# Designing a minibinder against CsgE

Target, the curli production assembly/transport protein CsgE from Salinibacter ruber (possibly one domain of it): MKKGISVAGLIIDRTHSVIGRDFQDAFNDHWTEPEGVSSFTIRIDEQPLPQFGSKIQVSVEGTTLFQAQLRPEYQRIRKAARQAAARTRYYLQEFYEPREVY

Starting design, a 67-residue minibinder: MKKIIKIVEEDNILWVDVDDENDNVAAVIPKPDGTLVFLLTTEDSDEVIEAKSKEELIKLLEEILNQ

The two are predicted to dock like this:
């Protein structure tokens, strides 16, 4: 799975299945960098759910912002990814306090 | 159609399911003063909801989503 690094922050992709790959791709498609925020790390984690699919979690520096139990159903995966991206951007914009780096 | 709003606690995190066609949940963000913050995302806009309690959050979400 590919790992992304942006000027403002870092997205760590810990996904490994078709479900996770589709989620990561859709997350990246909907991702908009927050204004005035830097030095953040987003983690996307996947946990297998035998006989169902996968549990996907999105977090920022230990704060879990979104999770979903997803079947391999592309449209639901894409919808979940949009929600996760919007919530993560909002959290970073409003509640994340970047460190002073002078 | 009336949307059903559920708040559940899992792993010491409060989760809201506000989209009746999704199996997805999103975390409530607690402020240090106890205020609960939830970002309601729709296809057209994002709206910030602040509430003092889980019961108030459910009431606000029901009013917004079921008007």
């Amino acid at each position: 799975m590919k790992k992304g690094i942006s000027v403002a922050g870092l997205i760590i992709d810990r996904t490994h299945s078709v479900i996770g790959r589709d989620f990561q791709d859709a997350f990246n498609d909907h991702w908009t960098e927050p204004e005035g925020v830097s030095s953040f790390t987003i983690r996307i984690d996947e946990q297998p759910l035998p006989q169902f699919g996968s549990k996907i979690q999105v977090s920022v520096e230990g704060t879990t912002l979104f999770q979903a139990q997803l079947r391999p159903e592309y449209q639901r995966i894409r919808k979940a990814a949009r929600q996760a991206a919007a919530r993560t951007r909002y959290y970073l914009q409003e509640f994340y306090e970047p460190r002073e780096v002078y | 159609m009336k949307k059903i709003i559920k708040i559940v606690e899992e792993d010491n995190i409060l989760w809201v399911d506000v989209d009746d066609e999704n199996d997805n949940v999103a975390a409530v963000i607690p402020k240090p003063d106890g205020t609960l913050v939830f970002l309601l995302t729709t296809e057209d806009s994002d709206e910030v909801i602040e509430a003092k309690s889980k019961e108030e959050l459910i009431k606000l979400l029901e009013e917004i989503l079921n008007q």

The site on the target combined a strand, T64 to L70, with a helical surface running from the basic R76 and K79, past Q83 and R87, to the aromatic Y90, Y91 and F95. In the starting design, binder V25 and A27 paired backbone to backbone with target Q67 and L65. Binder F38 and L39 lay against target R87, while binder I29, K31, V37 and V48 covered the aromatics.

All structures and effects on binding described here were computed rather than measured, and they may be mistaken. Each round applied a set of mutations to the running best, at first the starting design.

## The target strand and the aromatic patch

Round 1, W15F/D23Q/I49V, scored level with the starting design and was not kept. The smaller ring at binder position 15 still lay against target T64 and Q67 but no longer reached F66. Binder Q23 gained a backbone hydrogen bond with target Q69, and position 49 stayed out of contact. The loss and gain may have cancelled, or neither mattered much.

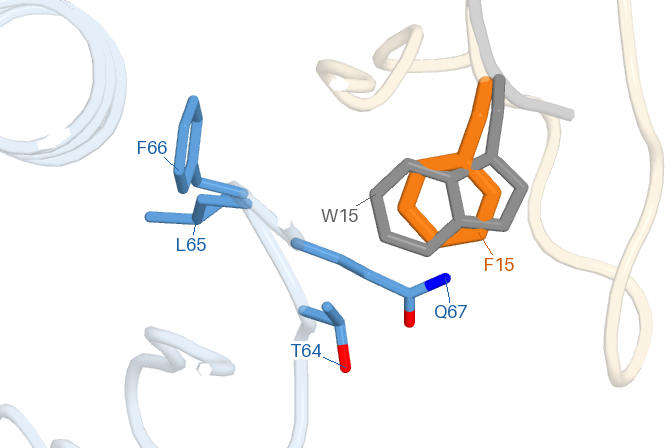
W15F beside target T64, L65, F66 and Q67, with the old side chain gray, the new one orange and the target's residues blue. These views use one predicted model apiece and draw its polar contacts as dashes; only those that persist from model to model count as bonds in the text.

In round 2, N22S/D23H/V25A/L39K scored below the starting design, and the binder could not be placed with confidence. Binder V25 had rested on target Q67, and L39 on target R87 and Y90. Alanine offered less packing surface, and lysine would have brought a positive charge next to an arginine. Either could have hurt, as could the mutations in the loop.

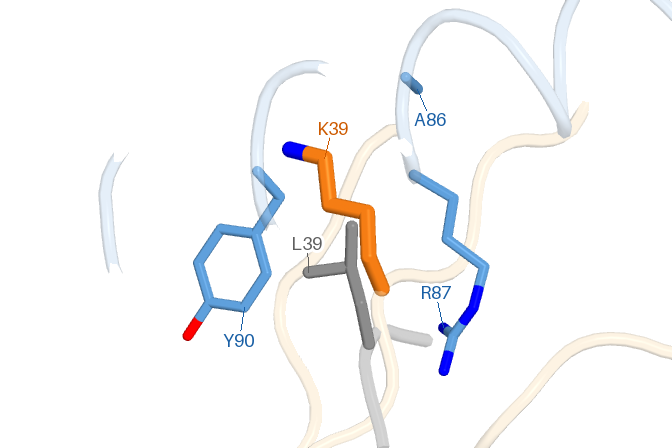
L39K with target A86, R87 and Y90.

A26G/I29L, in round 3, scored above the starting design and became the running best. Binder I29 had touched target Y91 and F95, and leucine, which branches farther from the backbone, reached Y90 too. Glycine at binder position 26 gave up the alanine's packing on target R87. Binder W15 also gained contact with target L65, and binder T41 a hydrogen bond to target Q83. Fuller coverage of the aromatics and a closer approach were both plausible causes.

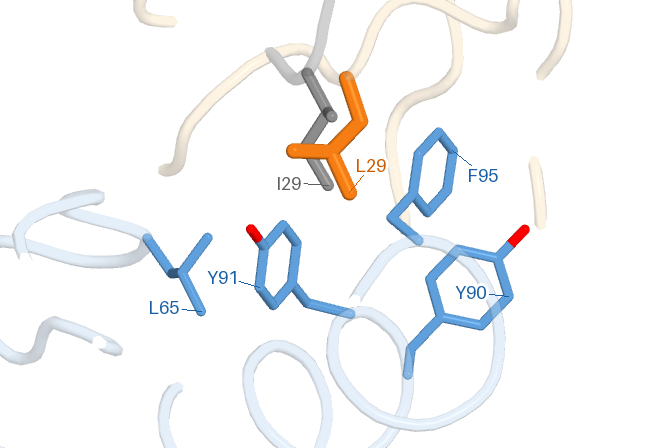
I29L among target L65, Y90, Y91 and F95.

## The binder loop and the pocket beside F66

Round 4 tried E21F/N22Q/E43Q, which scored about even with the running best and was set aside. Binder position 21 lost its backbone hydrogen bond to target R76, Q22 found no lasting contact, and position 43 only grazed target R82, as before. These loop positions appeared tolerant.

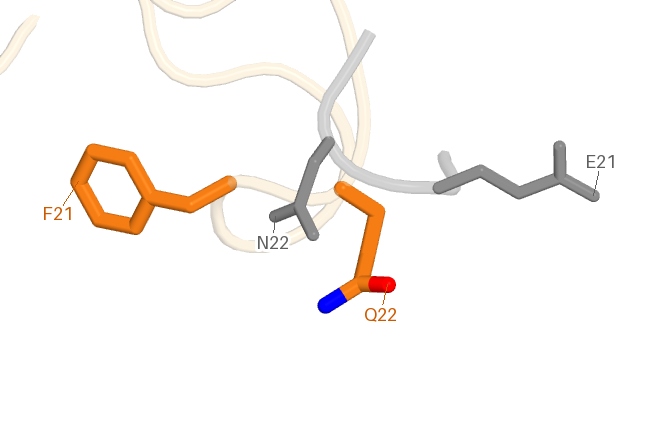
N22Q and E21F, with the old binder laid onto the new pose and no target residue near enough to draw.

With E21R/F38H, round 5 scored below the running best, and no reliable binding arrangement emerged. Binder E21 had bonded through its backbone to target R76, and F38 had packed against target R87. Since round 4 had tolerated losing that bond, likelier explanations were a positive charge near R76 or a smaller, more polar ring at position 38.

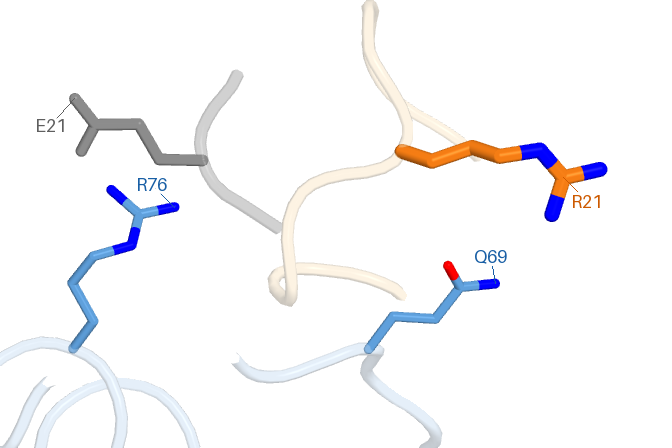
E21R near target Q69 and R76, with the variant laid onto the earlier design's pose.

Round 6, N24F/T41V/E43D, scored far above the running best and replaced it. Binder N24 had been hydrogen bonding to target R87. Phenylalanine instead settled among target F66, A68, L70, R76, K79 and A80, a pocket between strand and helix. Its nonpolar residues and the hydrocarbon stems of its arginine and lysine made natural surroundings for a ring.

Binder V41 traded the threonine's hydrogen bond to target Q83 for a backbone one and added packing on target A86, while D43 stayed marginal. Binder V18 also engaged target Q83, and binder D19 formed a salt bridge with target R76. Filling the pocket looked like the main gain, although N24F was never tested alone.

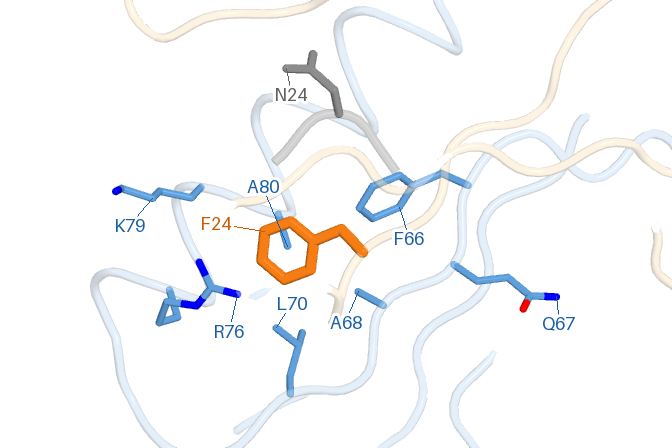
N24F with target F66, Q67, A68, L70, R76, K79 and A80, the old binder laid onto the new pose.

## The strand pairing

W15F/N22P/D23G/V25L scored above the running best in round 7 and was carried forward. Binder L25 preserved the backbone pairing and packing with target Q67, and P22 gained a backbone hydrogen bond to target R76. Binder E10 picked up a hydrogen bond to target Q67, and binder I13 touched target T63.

There were losses too. Binder F15 retained only target T64, G23 gave up the aspartate's salt bridges to target R71 and R76 and its backbone bond to Q69, and binder V18 and V41 lost their backbone bonds to target Q83. The contacts did not explain the improvement. Proline and glycine may have suited the turn leading into F24.

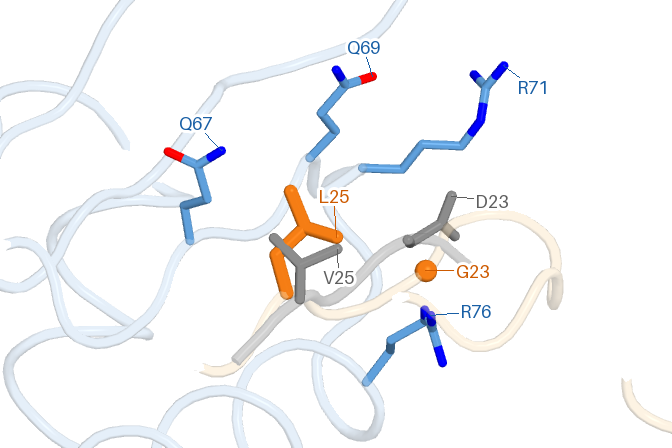
D23G and V25L with target Q67, Q69, R71 and R76.

Round 8 made E10H/A27G and scored far below the running best. Binder H10 lost the hydrogen bond to target Q67. G27 still paired with the backbone of target L65 but had no methyl group to pack against it, and binder F24 lost touch with target A68, R76 and K79. Glycine tends to destabilize strands, so it may have loosened the segment that held F24 in its pocket.

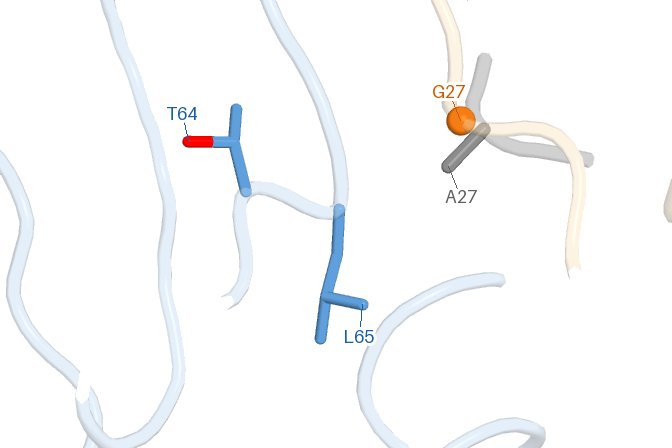
A27G beside target T64 and L65.

## Along the target helix

In round 9, L25Q/G26N/L39N/V41L scored well below the running best. Binder Q25 added a hydrogen bond to target Q67, and N26 bonded to target Q83 and R87. However, binder N39 lost the leucine's packing on target A86 and R87, L41 shifted from target Q83 and R87 to A86, and binder D46 lost its salt bridge to target R82. Buried polar groups must shed their water, so the new hydrogen bonds probably did not repay the lost nonpolar packing.

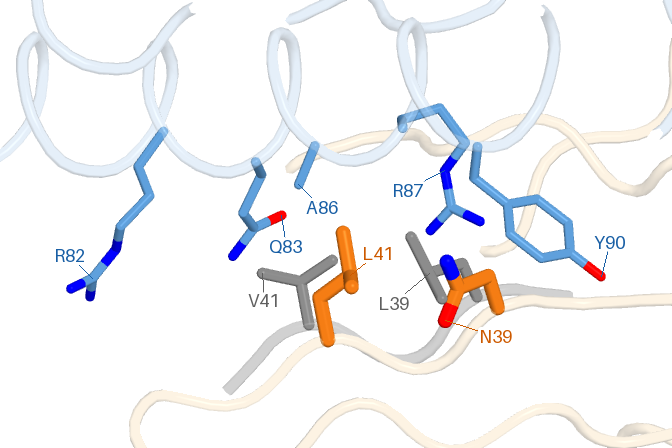
L39N and V41L with target R82, Q83, A86, R87 and Y90.

E10Y/G23W/L25A/V41F also scored far below the running best, in round 10. Binder F41 spread over target Q83, A86 and R87, and D43 met target K79, but the strand side suffered. Binder Y10 and the side chain of A25 left target Q67, W23 hardly engaged, and binder I13, F15 and F24 lost target T63, T64 and A68, respectively. Bulk at the helix may have tilted the binder away from the strand, or the other mutations may have weakened that side directly.

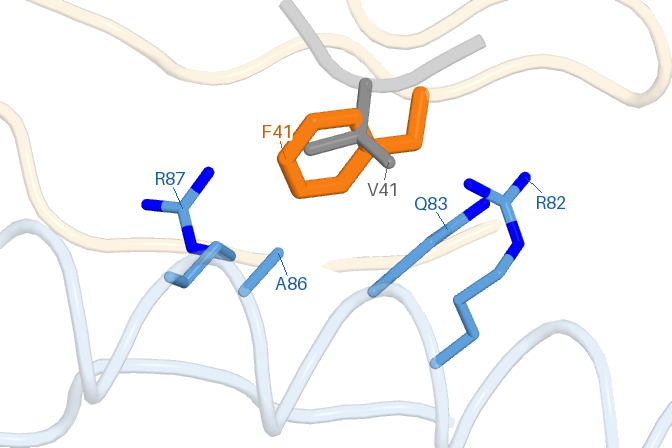
V41F against target R82, Q83, A86 and R87.

Round 11, E10N/V37A, scored no differently to speak of, and the running best stood. Binder N10 merely brushed target Q67, and A37 kept target F95 while losing Y90. Neither lost contact seemed essential, which made A27G the stronger suspect in round 8.

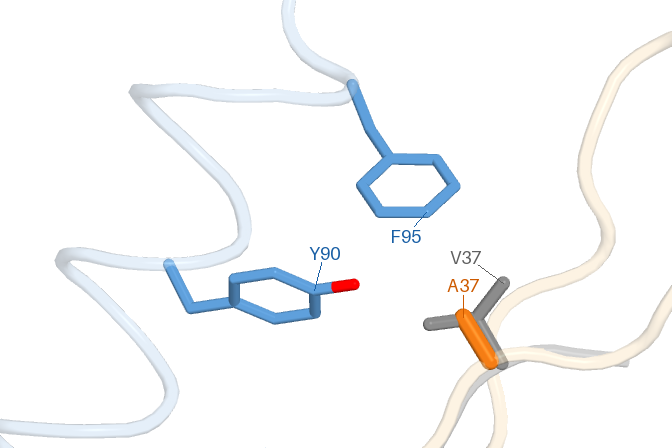
V37A with target Y90 and F95.

## The periphery

M1S/S53T scored above the running best in round 12 and took its place. Neither binder position had a stable contact with the target before or after, and the only interface change was that binder I13 left target T63. The contacts offered no explanation.

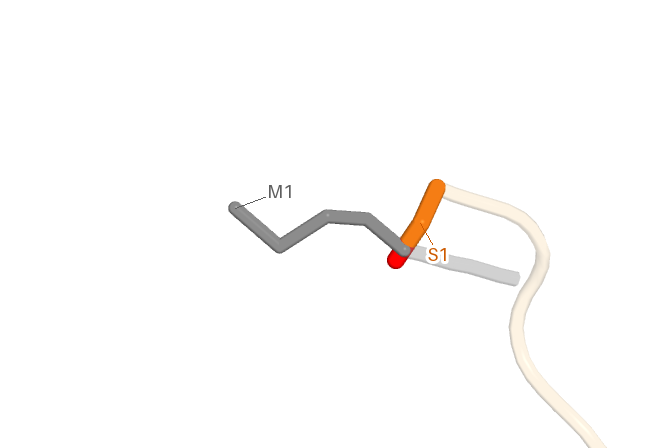
M1S, with no target residue near enough to draw.

Round 13 introduced I5V/D17I/D46E, scored above the running best, and was adopted. Binder positions 5 and 17 remained away from the target, and E46 gave up the aspartate's salt bridge to target R82. Binder E21 gained packing on target K79, while binder P22 lost its bond to target R76 and V41 its contact with R87. The benefit may have lain within the binder, since valine and isoleucine both favor strands.

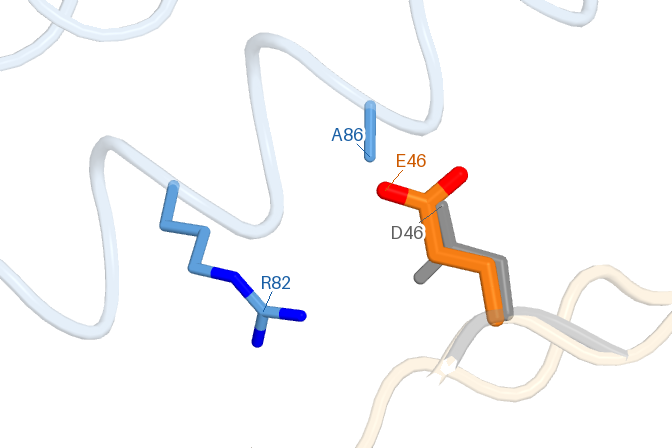
D46E near target R82 and A86.

## Around Y90, Y91 and F95

In round 14, E10I/L29A/D44Q scored far below the running best, with no dependable model of the complex. Binder E10 had bonded to target Q67, and D44 had only skimmed target R82. Binder L29 had spanned target Y90, Y91 and F95, which alanine was too short to do, making L29A the likeliest cause.

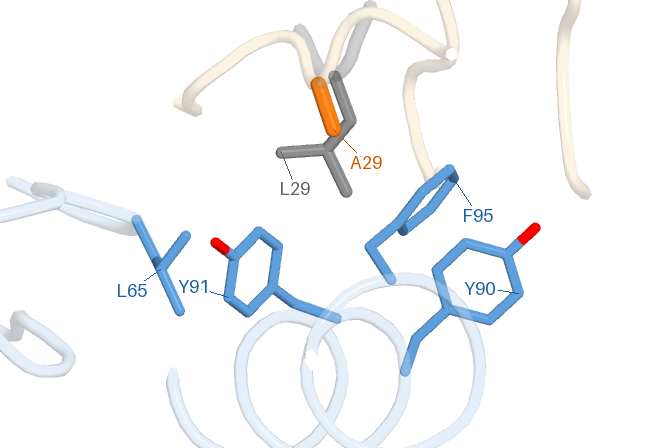
L29A with target L65, Y90, Y91 and F95.

E21Q/L29Y/P30Y/V41W, round 15, likewise scored far below the running best and left the binder's position uncertain. The mutations removed the charge that paired binder E21 with target K79 and replaced P30, on the fringe of target F95. They also put large rings where binder L29 had met the aromatics and V41 had met target Q83. Crowding was a reasonable guess.

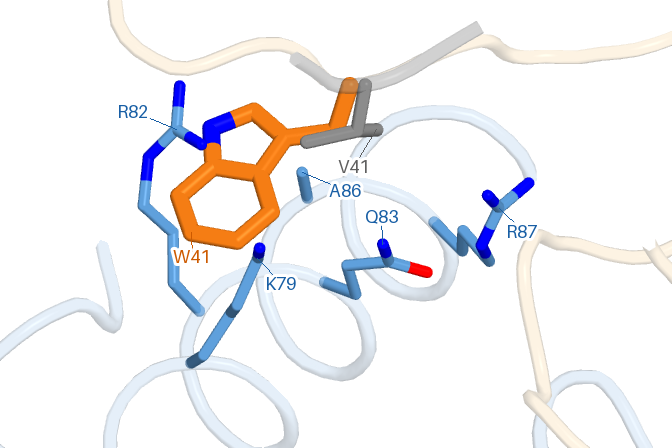
V41W near target K79, R82, Q83, A86 and R87, with the variant laid onto the earlier design's pose.

Round 16 brought L25V/L29E/F38R, which scored a long way below the running best and yielded no trustworthy complex. Valine at binder position 25 had already paired with target Q67 in earlier designs, so the charges were more suspect. Binder E29 would have faced the target's aromatic rings, and R38 would have put a like charge where phenylalanine had packed on target R87.

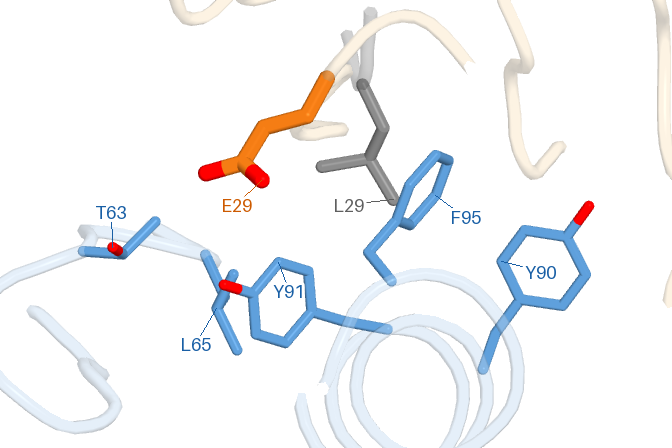
L29E with target T63, L65, Y90, Y91 and F95.

## The charged rim and the aromatics

E21D/D43S scored on a par with the running best in round 17 and was not retained. Binder D21 kept the salt bridge to target K79, added one to R76 and hydrogen bonded to Q83, while binder S43 lost the aspartate's bridge to K79. These changes may have balanced, and exposed salt bridges often contribute little because water competes for them.

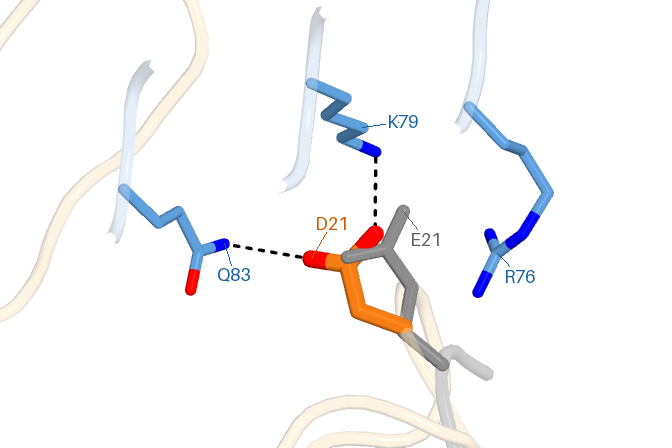
E21D with target R76, K79 and Q83.

Round 18, E10F/T42I/D43E, again scored neither clearly above nor below the running best, which stayed. Binder F10 lost the hydrogen bond to target Q67. The backbone bond to target R82 passed from binder position 42 to E43, which no longer bridged to target K79, and binder I13 regained target T63. The rim seemed able to rearrange at little cost.

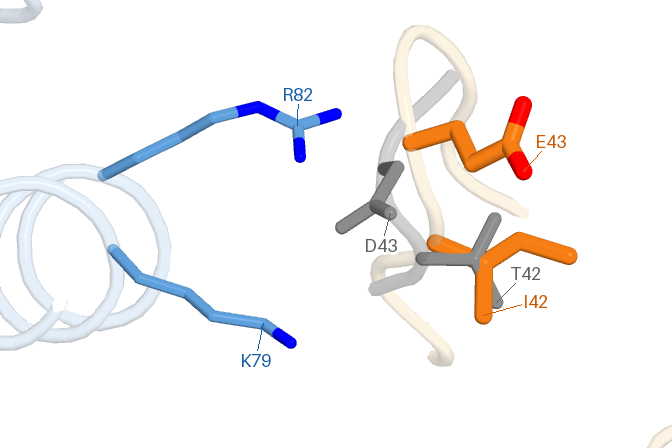
D43E and T42I beside target K79 and R82.

In round 19, E10H/E21Q/L29R/E46D scored far below the running best, and the modelled placement was unreliable. Binder E10 had bonded to target Q67 and E21 to target K79, while E46 was peripheral. Positions 10 and 21 had accepted other substitutions, and D46 had served earlier. Suspicion therefore fell on exchanging the leucine at the target's aromatic patch for a long, charged arginine.

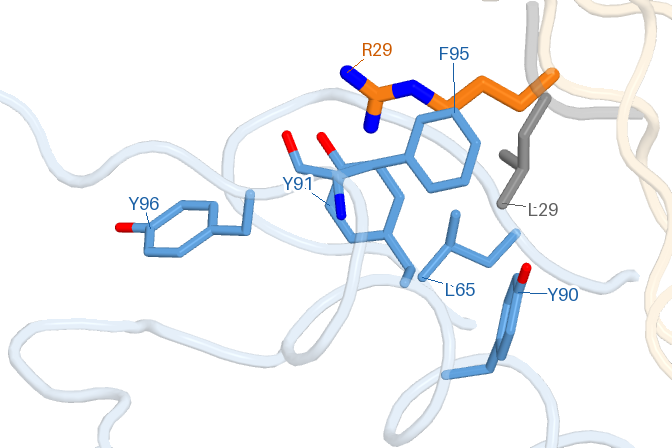
L29R near target L65, Y90, Y91, F95 and Y96, with the variant laid onto the earlier design's pose.

## What the target wants from a binder

The overall best was the design from round 13, which carried the mutations of rounds 3, 6, 7, 12 and 13. It scored far above the starting design, with a confidently predicted interface.

Final design: SKKIVKIVEEDNILFVIVDDEPGFLGAVLPKPDGTLVFLLVTDDSEEVIEAKTKEELIKLLEEILNQ

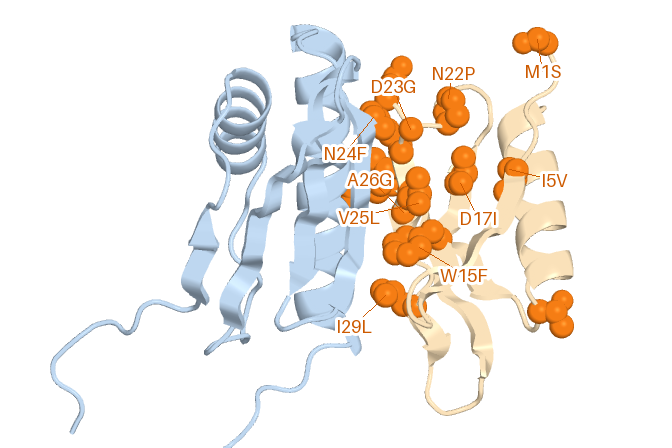
The whole final complex, with the target pale blue, the binder pale orange and the side chains that differ from the start as orange spheres.

The predictions favored a binder strand paired with target L65 and Q67, with alanine at binder position 27 and leucine or valine at 25. Next to it, they favored phenylalanine at 24, filling the pocket formed by target F66, A68, L70, R76, K79 and A80. Against target Y90, Y91 and F95, they favored a medium-sized aliphatic side chain at binder position 29, preferably leucine. Along the helix, binder F38 and L39 covered target R87, and a compact valine at 41 met target Q83. Acidic binder residues at 21 and 43 complemented target K79, although individual polar contacts on the rim appeared replaceable.

The predictions disfavored designs with a tiny, bulky or charged residue at binder position 29, polar or positive residues at 38 and 39, or larger side chains at 41. They also disfavored designs with glycine at 27, or alanine or glutamine at 25. Because mutations always came in groups, each of these preferences was an inference. Overall, well-fitted nonpolar packing around an intact strand pairing was a better guide to predicted binding than extra hydrogen bonds.